Designing a minibinder for an AraC effector-binding domain

A glutamate flanked by tyrosines lies on a strand of the target, a bacterial AraC effector-binding domain-containing protein. The binder, a 94-residue helical miniprotein, meets this site mainly through its second helix. All structures and binding outcomes here are computed predictions, and none comes from an assay.

Target sequence: MLFKIDVIDQKAQPVLYVRTRTIMGDLPKIIGESYHKIFEYLKEMNENPVDAPYTAYYSLDMNDLDVEMGFPISHPLPEKNEIKSGEIPRGRYVTCLYKGPYSQMEQPYNEIFRWIEENGYEKTGVYYEYYFNSPTEVPESELITRIAIPVK

Starting binder, the first lead: GQEQVDKTKAGLERLLAEIEKARGDPDQYADLLEELLAELIFAGAQIDFYESQIEEIEKTGNLGDQEALKENKKYVKQYKNLIKDLDEGFDAIS

Modelled complex:
Amino acid sequence: MLFKIDVIDQKAQPVLYVRTRTIMGDLPKIIGESYHKIFEYLKEMNENPVDAPYTAYYSLDMNDLDVEMGFPISHPLPEKNEIKSGEIPRGRYVTCLYKGPYSQMEQPYNEIFRWIEENGYEKTGVYYEYYFNSPTEVPESELITRIAIPVK
Amino acid sequence: GQEQVDKTKAGLERLLAEIEKARGDPDQYADLLEELLAELIFAGAQIDFYESQIEEIEKTGNLGDQEALKENKKYVKQYKNLIKDLDEGFDAIS
């Protein structure tokens, strides 16, 4: 029930990413394909991610999702085809590390949103999730996800 | 397994009903949409898992694996149908 909520001031974080528009029904395939492409490119460049892969949702219109999928990296790398080089912006993020099924993520989200309002912050409208492991690797009870909500 | 498929189906049905009721509350609506997206990601991961098992079984060709092959194909179909039903169900309430 209780979720540890932290506020961090984060430096700009270099990333390799794919950003696309999609409908929700296509999202599972697009996410998997995008992470695979970026991971293979990192291997080709003899580089390693410096953090878990992430998604950023810029729009929650389920018929026109604006989604970014990527890997944090130590320094900018050349772009390749749809793989772009950019940054997770410098700023203040309200974060929560959640262990458990994705089917229960409403709980940490509700707590974060309540905390943000109660402490006088305003969400910018972008939603970050970092996936520290995968449902193909561990049981759903052992999934570890960081939620990070940029605020002003 | 089948228990997980049933659990995922029930969760998606619950989420659609809650999303329909939350249209007037922007934060609750966003919460539920984020969970819906997470359930989609989970279903996609299950499809990937069972498809990788199918590939391994078909590559080895073991006769003892035929029941597992049939069962894995069933789960792939069930998760694909859940994604399709969710997409159609959300269109119906939006």

How does L36R/F42M fare against the starting design? It is predicted to fare worse. The binder's Leu36 only grazes target Met24 and Met62, while its Phe42 rests on target Tyr102 and Pro135. The variant cannot be placed reliably, so a charge near two methionines and the loss of an aromatic ring are only possible causes.

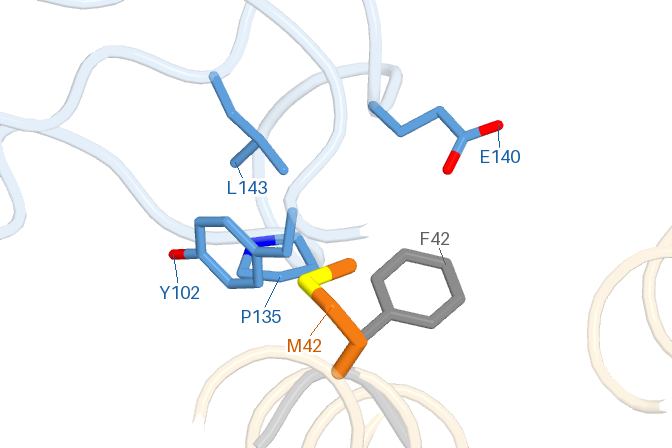
F42M is overlaid on the earlier pose, with the old side chain gray, the new one orange, and target residues, including Tyr102 and Pro135, blue. Each close-up shows one of several predicted models, with close polar atoms joined by dashes; a bond that most other predictions lack is treated as absent in the text.

Suppose someone swaps in D31A/E35A/S94N. Is that an upgrade? Yes, a large predicted upgrade. On helix 2, binder Glu35 sits close to the like charge of target Glu106, whereas Ala35 nestles against that residue and Met105. Binder position 31 keeps target Phe113 and trades Tyr109 for Glu106, and the terminal residue loses a faint touch on target Asn63. The binder's Arg14 and Leu15 also gain contacts with target Ser103. Removing two acids probably eases repulsion and lets the helix settle, though no substitution is tested alone. This variant becomes the current lead.

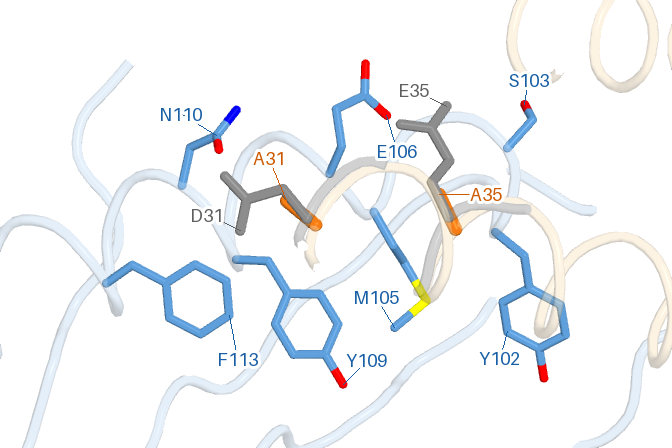
E35A and D31A are shown with target Met105, Glu106, Tyr109 and Phe113.

In which direction does Q28M/E39L shift affinity? Neither; predicted affinity is about unchanged. The binder gives up hydrogen bonds from Gln28 to target Asn110 and from Glu39 to the backbone of target Ser103. Its Leu39 still touches that serine, and shedding a negative charge near target Glu140 may offset the losses. The current lead stays.

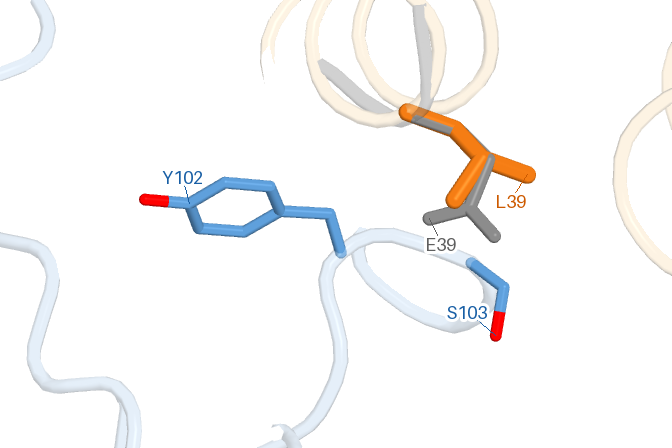
E39L is shown beside target Tyr102 and Ser103.

What's the likely effect of Y29I/A35Y? A large loss in predicted binding. Binder position 29 has little contact to lose. At 35, tyrosine touches target Ser103 in place of Met105, while the binder's Arg14 and Leu15 let go of that serine. The bulky ring plausibly disturbs the close fit that alanine allows.

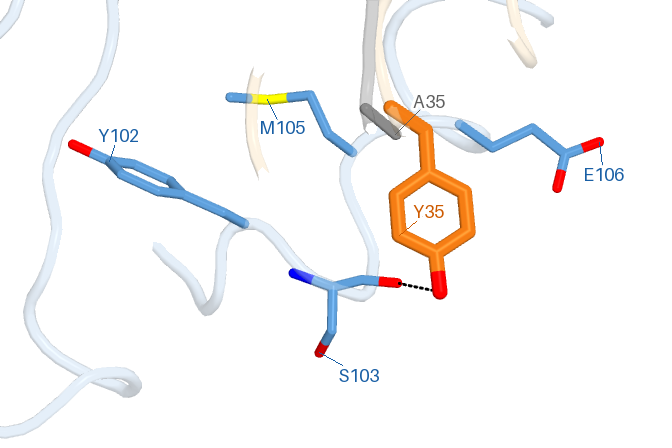
A35Y is shown with target Ser103, Met105 and Glu106.

How does L33I/E34R/L40R compare with the current lead? It fares about equally in the prediction and is not kept. Binder Ile33 preserves the contacts with target Leu60 and Met62. Binder Arg34 turns a like-charge pairing with target Glu129, the glutamate among the tyrosines, into a salt bridge. Meanwhile binder Arg40 exchanges packing against target Met24 for a hydrogen bond to the Gly25 backbone. Gains and costs may cancel, since charged groups pay a price for leaving water.

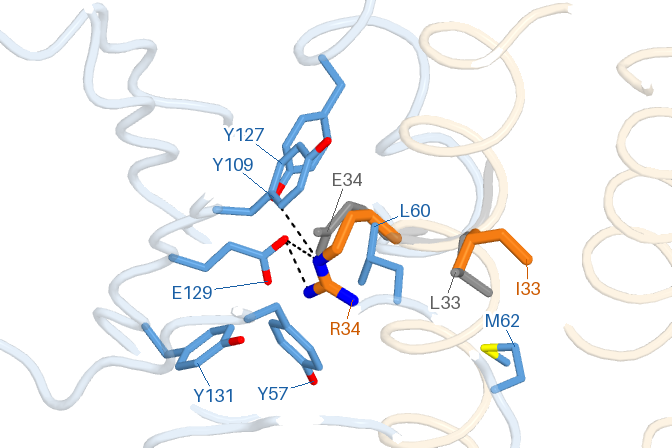
E34R and L33I are shown with target Tyr57, Leu60, Met62, Tyr109 and Glu129.

Would swapping in D27T/A35M be an upgrade? No, a steep predicted downgrade, with no dependable pose. In the current lead, Asp27 forms a salt bridge with target Lys123, and Ala35 lies against target Met105 and Glu106. Losing the bridge or crowding that helix could each be responsible.

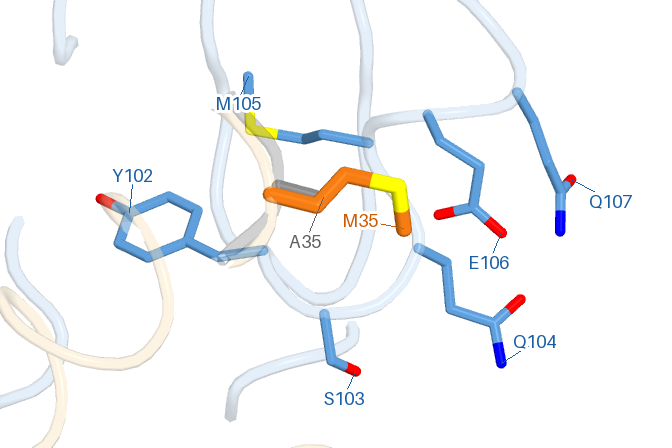
A35M is overlaid on the earlier pose near target Met105 and Glu106.

Which way does A31S/F42Y move affinity? Neither way, by the prediction, so the current lead stands. Binder Ser31 stays against target Glu106 and trades Phe113 for a hydrogen bond to Asn110. Binder Tyr42 keeps target Tyr102 and Pro135 but loses Leu143. Each substitution adds only a hydroxyl, which these spots seem to accommodate.

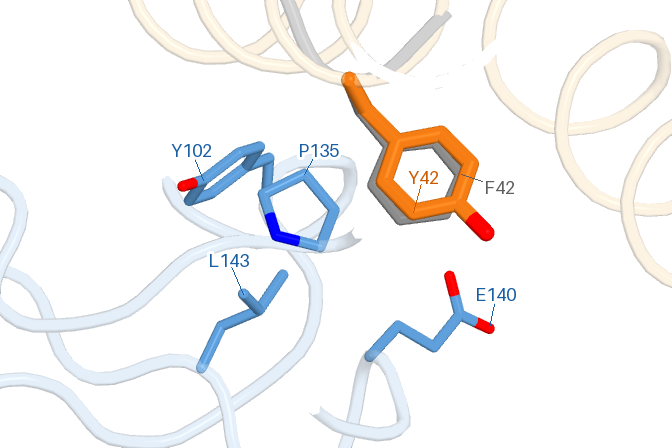
F42Y is shown with target Tyr102, Pro135 and Leu143.

What should we expect from D27N/L33P? A large computed loss in binding, and the variant's placement is uncertain. Asparagine lacks the charge that pairs with target Lys123. Proline replaces a leucine lying on target Leu60 and Met62 and, having no backbone amide hydrogen, probably distorts the binder's main helix.

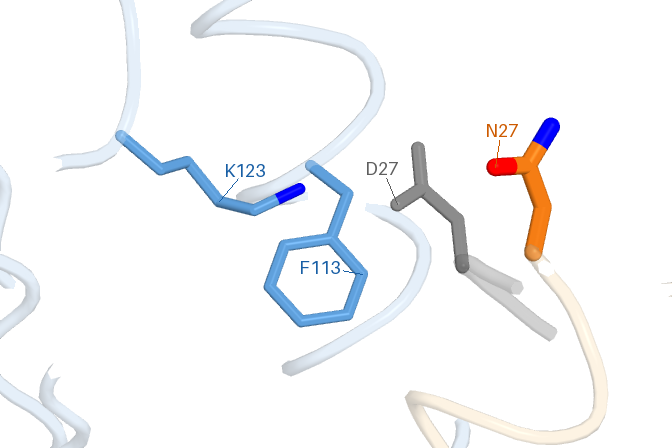
D27N is overlaid on the earlier pose near target Phe113 and Lys123.

How does L15T/L40M/F42L fare? It is predicted to fare worse. Binder Thr15 only brushes target Ser103, where leucine makes fuller contact. Binder Met40 retains target Met24 and Pro28, and binder Leu42 retains target Tyr102 and Pro135 but misses Leu143. Thinner packing in several places may add up.

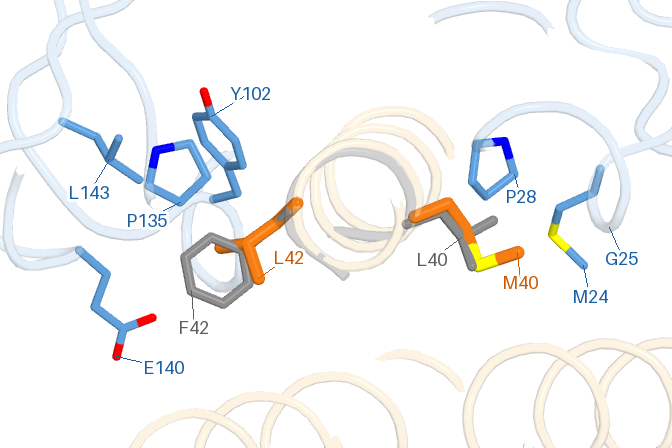
F42L and L40M are shown with target Met24, Pro28, Tyr102 and Pro135.

Suppose the binder takes K7Y/R14V/A35M. Is that an upgrade? No, a large predicted downgrade. Binder position 7 loses a slight touch on target Glu140, and Val14 cannot reproduce arginine's salt bridge to target Glu106 or its hydrogen bond to Ser103. The modelled binder shifts, bringing its Met35 to target Leu97 and Ile144, which suggests that the original fit is no longer favorable.

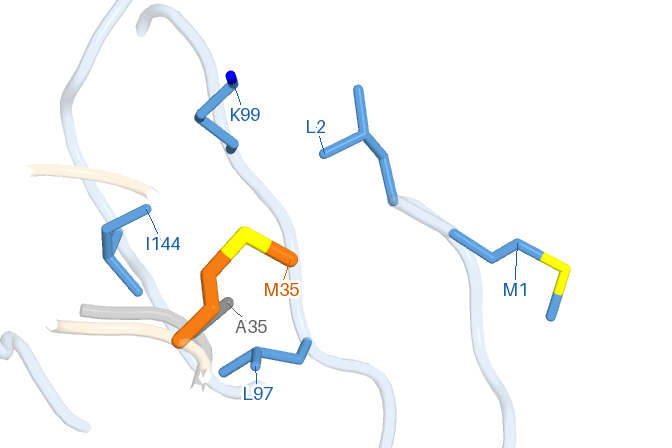
A35M is shown near target Leu97 and Ile144, with the earlier binder laid onto the variant's pose.

In which direction does R14H/A31Y/L32N shift affinity? Downward; predicted affinity drops sharply. Binder His14 offers target Glu106 a hydrogen bond in place of a salt bridge, and binder Asn32 scarcely reaches that glutamate. Binder Tyr31 spreads over target Tyr109, Asn110 and Phe113, but the binder's Asp27 and Ala30 lose that phenylalanine. All three substitutions reduce the hold on target Glu106, a plausible shared cause.

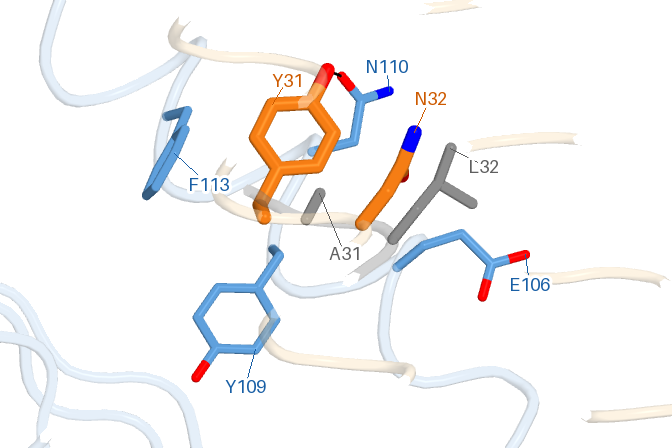
A31Y and L32N are shown with target Glu106, Tyr109, Asn110 and Phe113.

What's the likely effect of L33P/A35K/E39Q? A large predicted loss, without a trustworthy pose. Lysine might seem a good partner for target Glu106, but it is long for the space alanine occupies, and it comes with a helix-breaking proline. The part played by binder Gln39, at a position facing target Ser103, cannot be separated out.

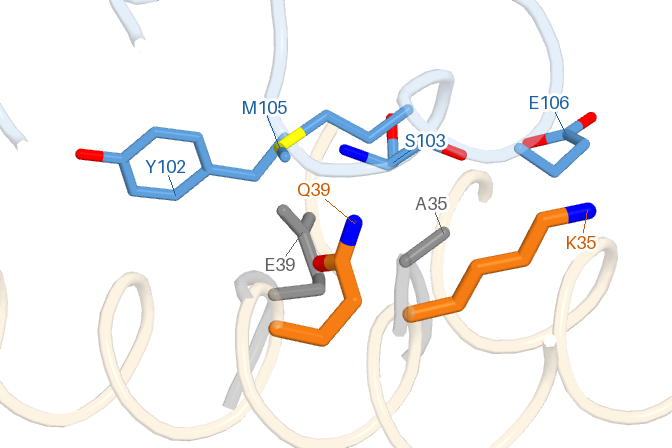
A35K and E39Q are overlaid on the earlier pose near target Ser103, Met105 and Glu106.

How does R14A/E34D/E39K compare with the current lead? It is predicted to fare far worse, and no clear binding arrangement emerges. Alanine removes the arginine that bridges to target Glu106. Aspartate keeps an acid near target Glu129 with less reach toward Tyr109 and Tyr127, and lysine replaces a hydrogen-bond partner of target Ser103. Any of these could contribute.

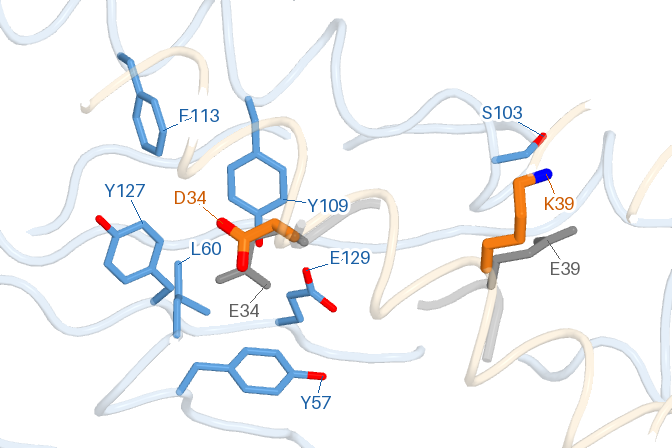
E34D and E39K are shown with target Ser103, Tyr109, Tyr127 and Glu129.

Would Q4P/A38M/F49H be an upgrade? No, the prediction is more of a wash, and the current lead stays. Where binder Ala38 touches only target Tyr102, methionine also reaches Met105, Glu129 and Tyr131. Binder His49 keeps target Thr136, and binder Pro4 loses a glancing contact with target Glu140. There appears to be room at 38, but the contacts do not explain why filling it brings no net gain.

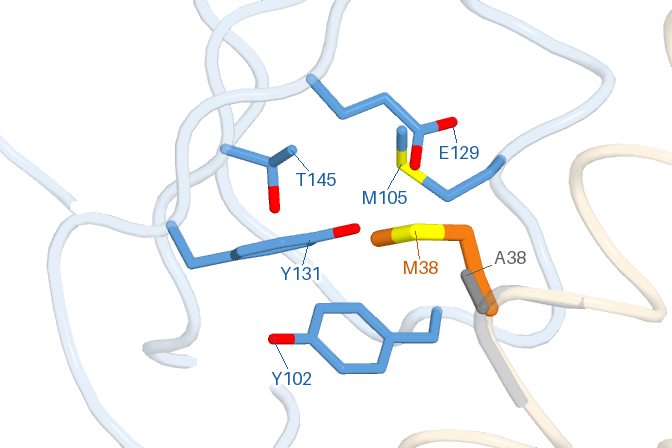
A38M is shown with target Tyr102, Met105, Glu129 and Tyr131.

Which way does L33D/I83Y/F90L move affinity? Far downward in the prediction, with the pose unresolved. In the current lead, these positions cover the target's largely nonpolar Met24, Gly25, Pro28, Leu60 and Met62. A charge at 33 probably suits that surface poorly, and resizing two side chains on binder helix 3 may spoil the fit further.

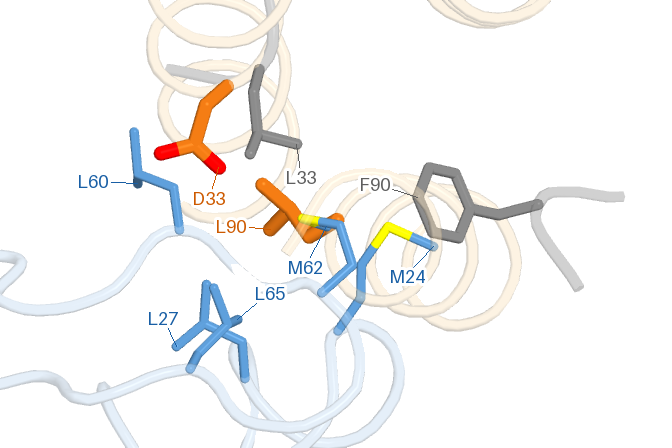
F90L and L33D are overlaid on the earlier pose near target Met24, Leu60 and Met62.

What should we expect from E34L/F42A? A gain in predicted binding. Binder Leu34 keeps target Tyr109 and Tyr127, adds Tyr57 and Leu60, and removes the like charge beside Glu129. Binder Ala42 still touches target Tyr102 and Pro135, though no longer Leu143. A nonpolar side chain among the tyrosines is a reasonable explanation, but the trial does not isolate it. Both substitutions are kept.

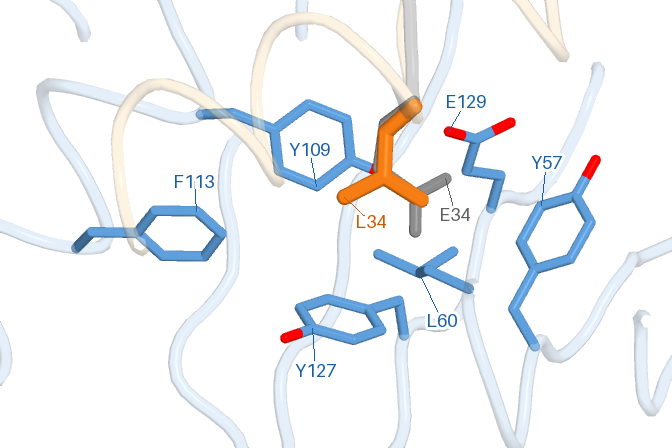
E34L is shown with target Tyr57, Leu60, Tyr109, Tyr127 and Glu129.

The best design overall carries D31A/E34L/E35A/F42A/S94N. It is predicted to bind far better than the start, and its interface is modelled with confidence.

Final sequence: GQEQVDKTKAGLERLLAEIEKARGDPDQYAALLLALLAELIAAGAQIDFYESQIEEIEKTGNLGDQEALKENKKYVKQYKNLIKDLDEGFDAIN

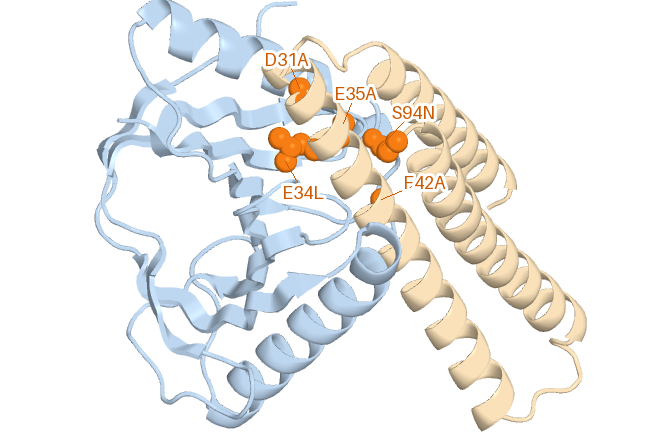
The final complex shows the target in pale blue and the binder in pale orange, with side chains that differ from the start as orange spheres.

The predictions favor a binder whose second helix presents a mostly nonpolar face, although every lesson here comes from combined substitutions. The binder's Leu34 sits among the target's tyrosines, while its Leu33, Leu37, Leu40 and Ile41, backed by Ile83 and Phe90, cover the surface around target Met24, Pro28, Ile31 and Met62. Near target Glu106, small side chains are preferred: alanine at binder position 35, and alanine or serine at 31. Salt bridges from binder Arg14 to target Glu106 and from binder Asp27 to target Lys123 appear worth keeping. Binder position 42 need not be aromatic, and 38 can accept methionine. The features to avoid, by these predictions, are acids at binder positions 31, 34 and 35, bulk at 31 or 35, and proline or aspartate at 33.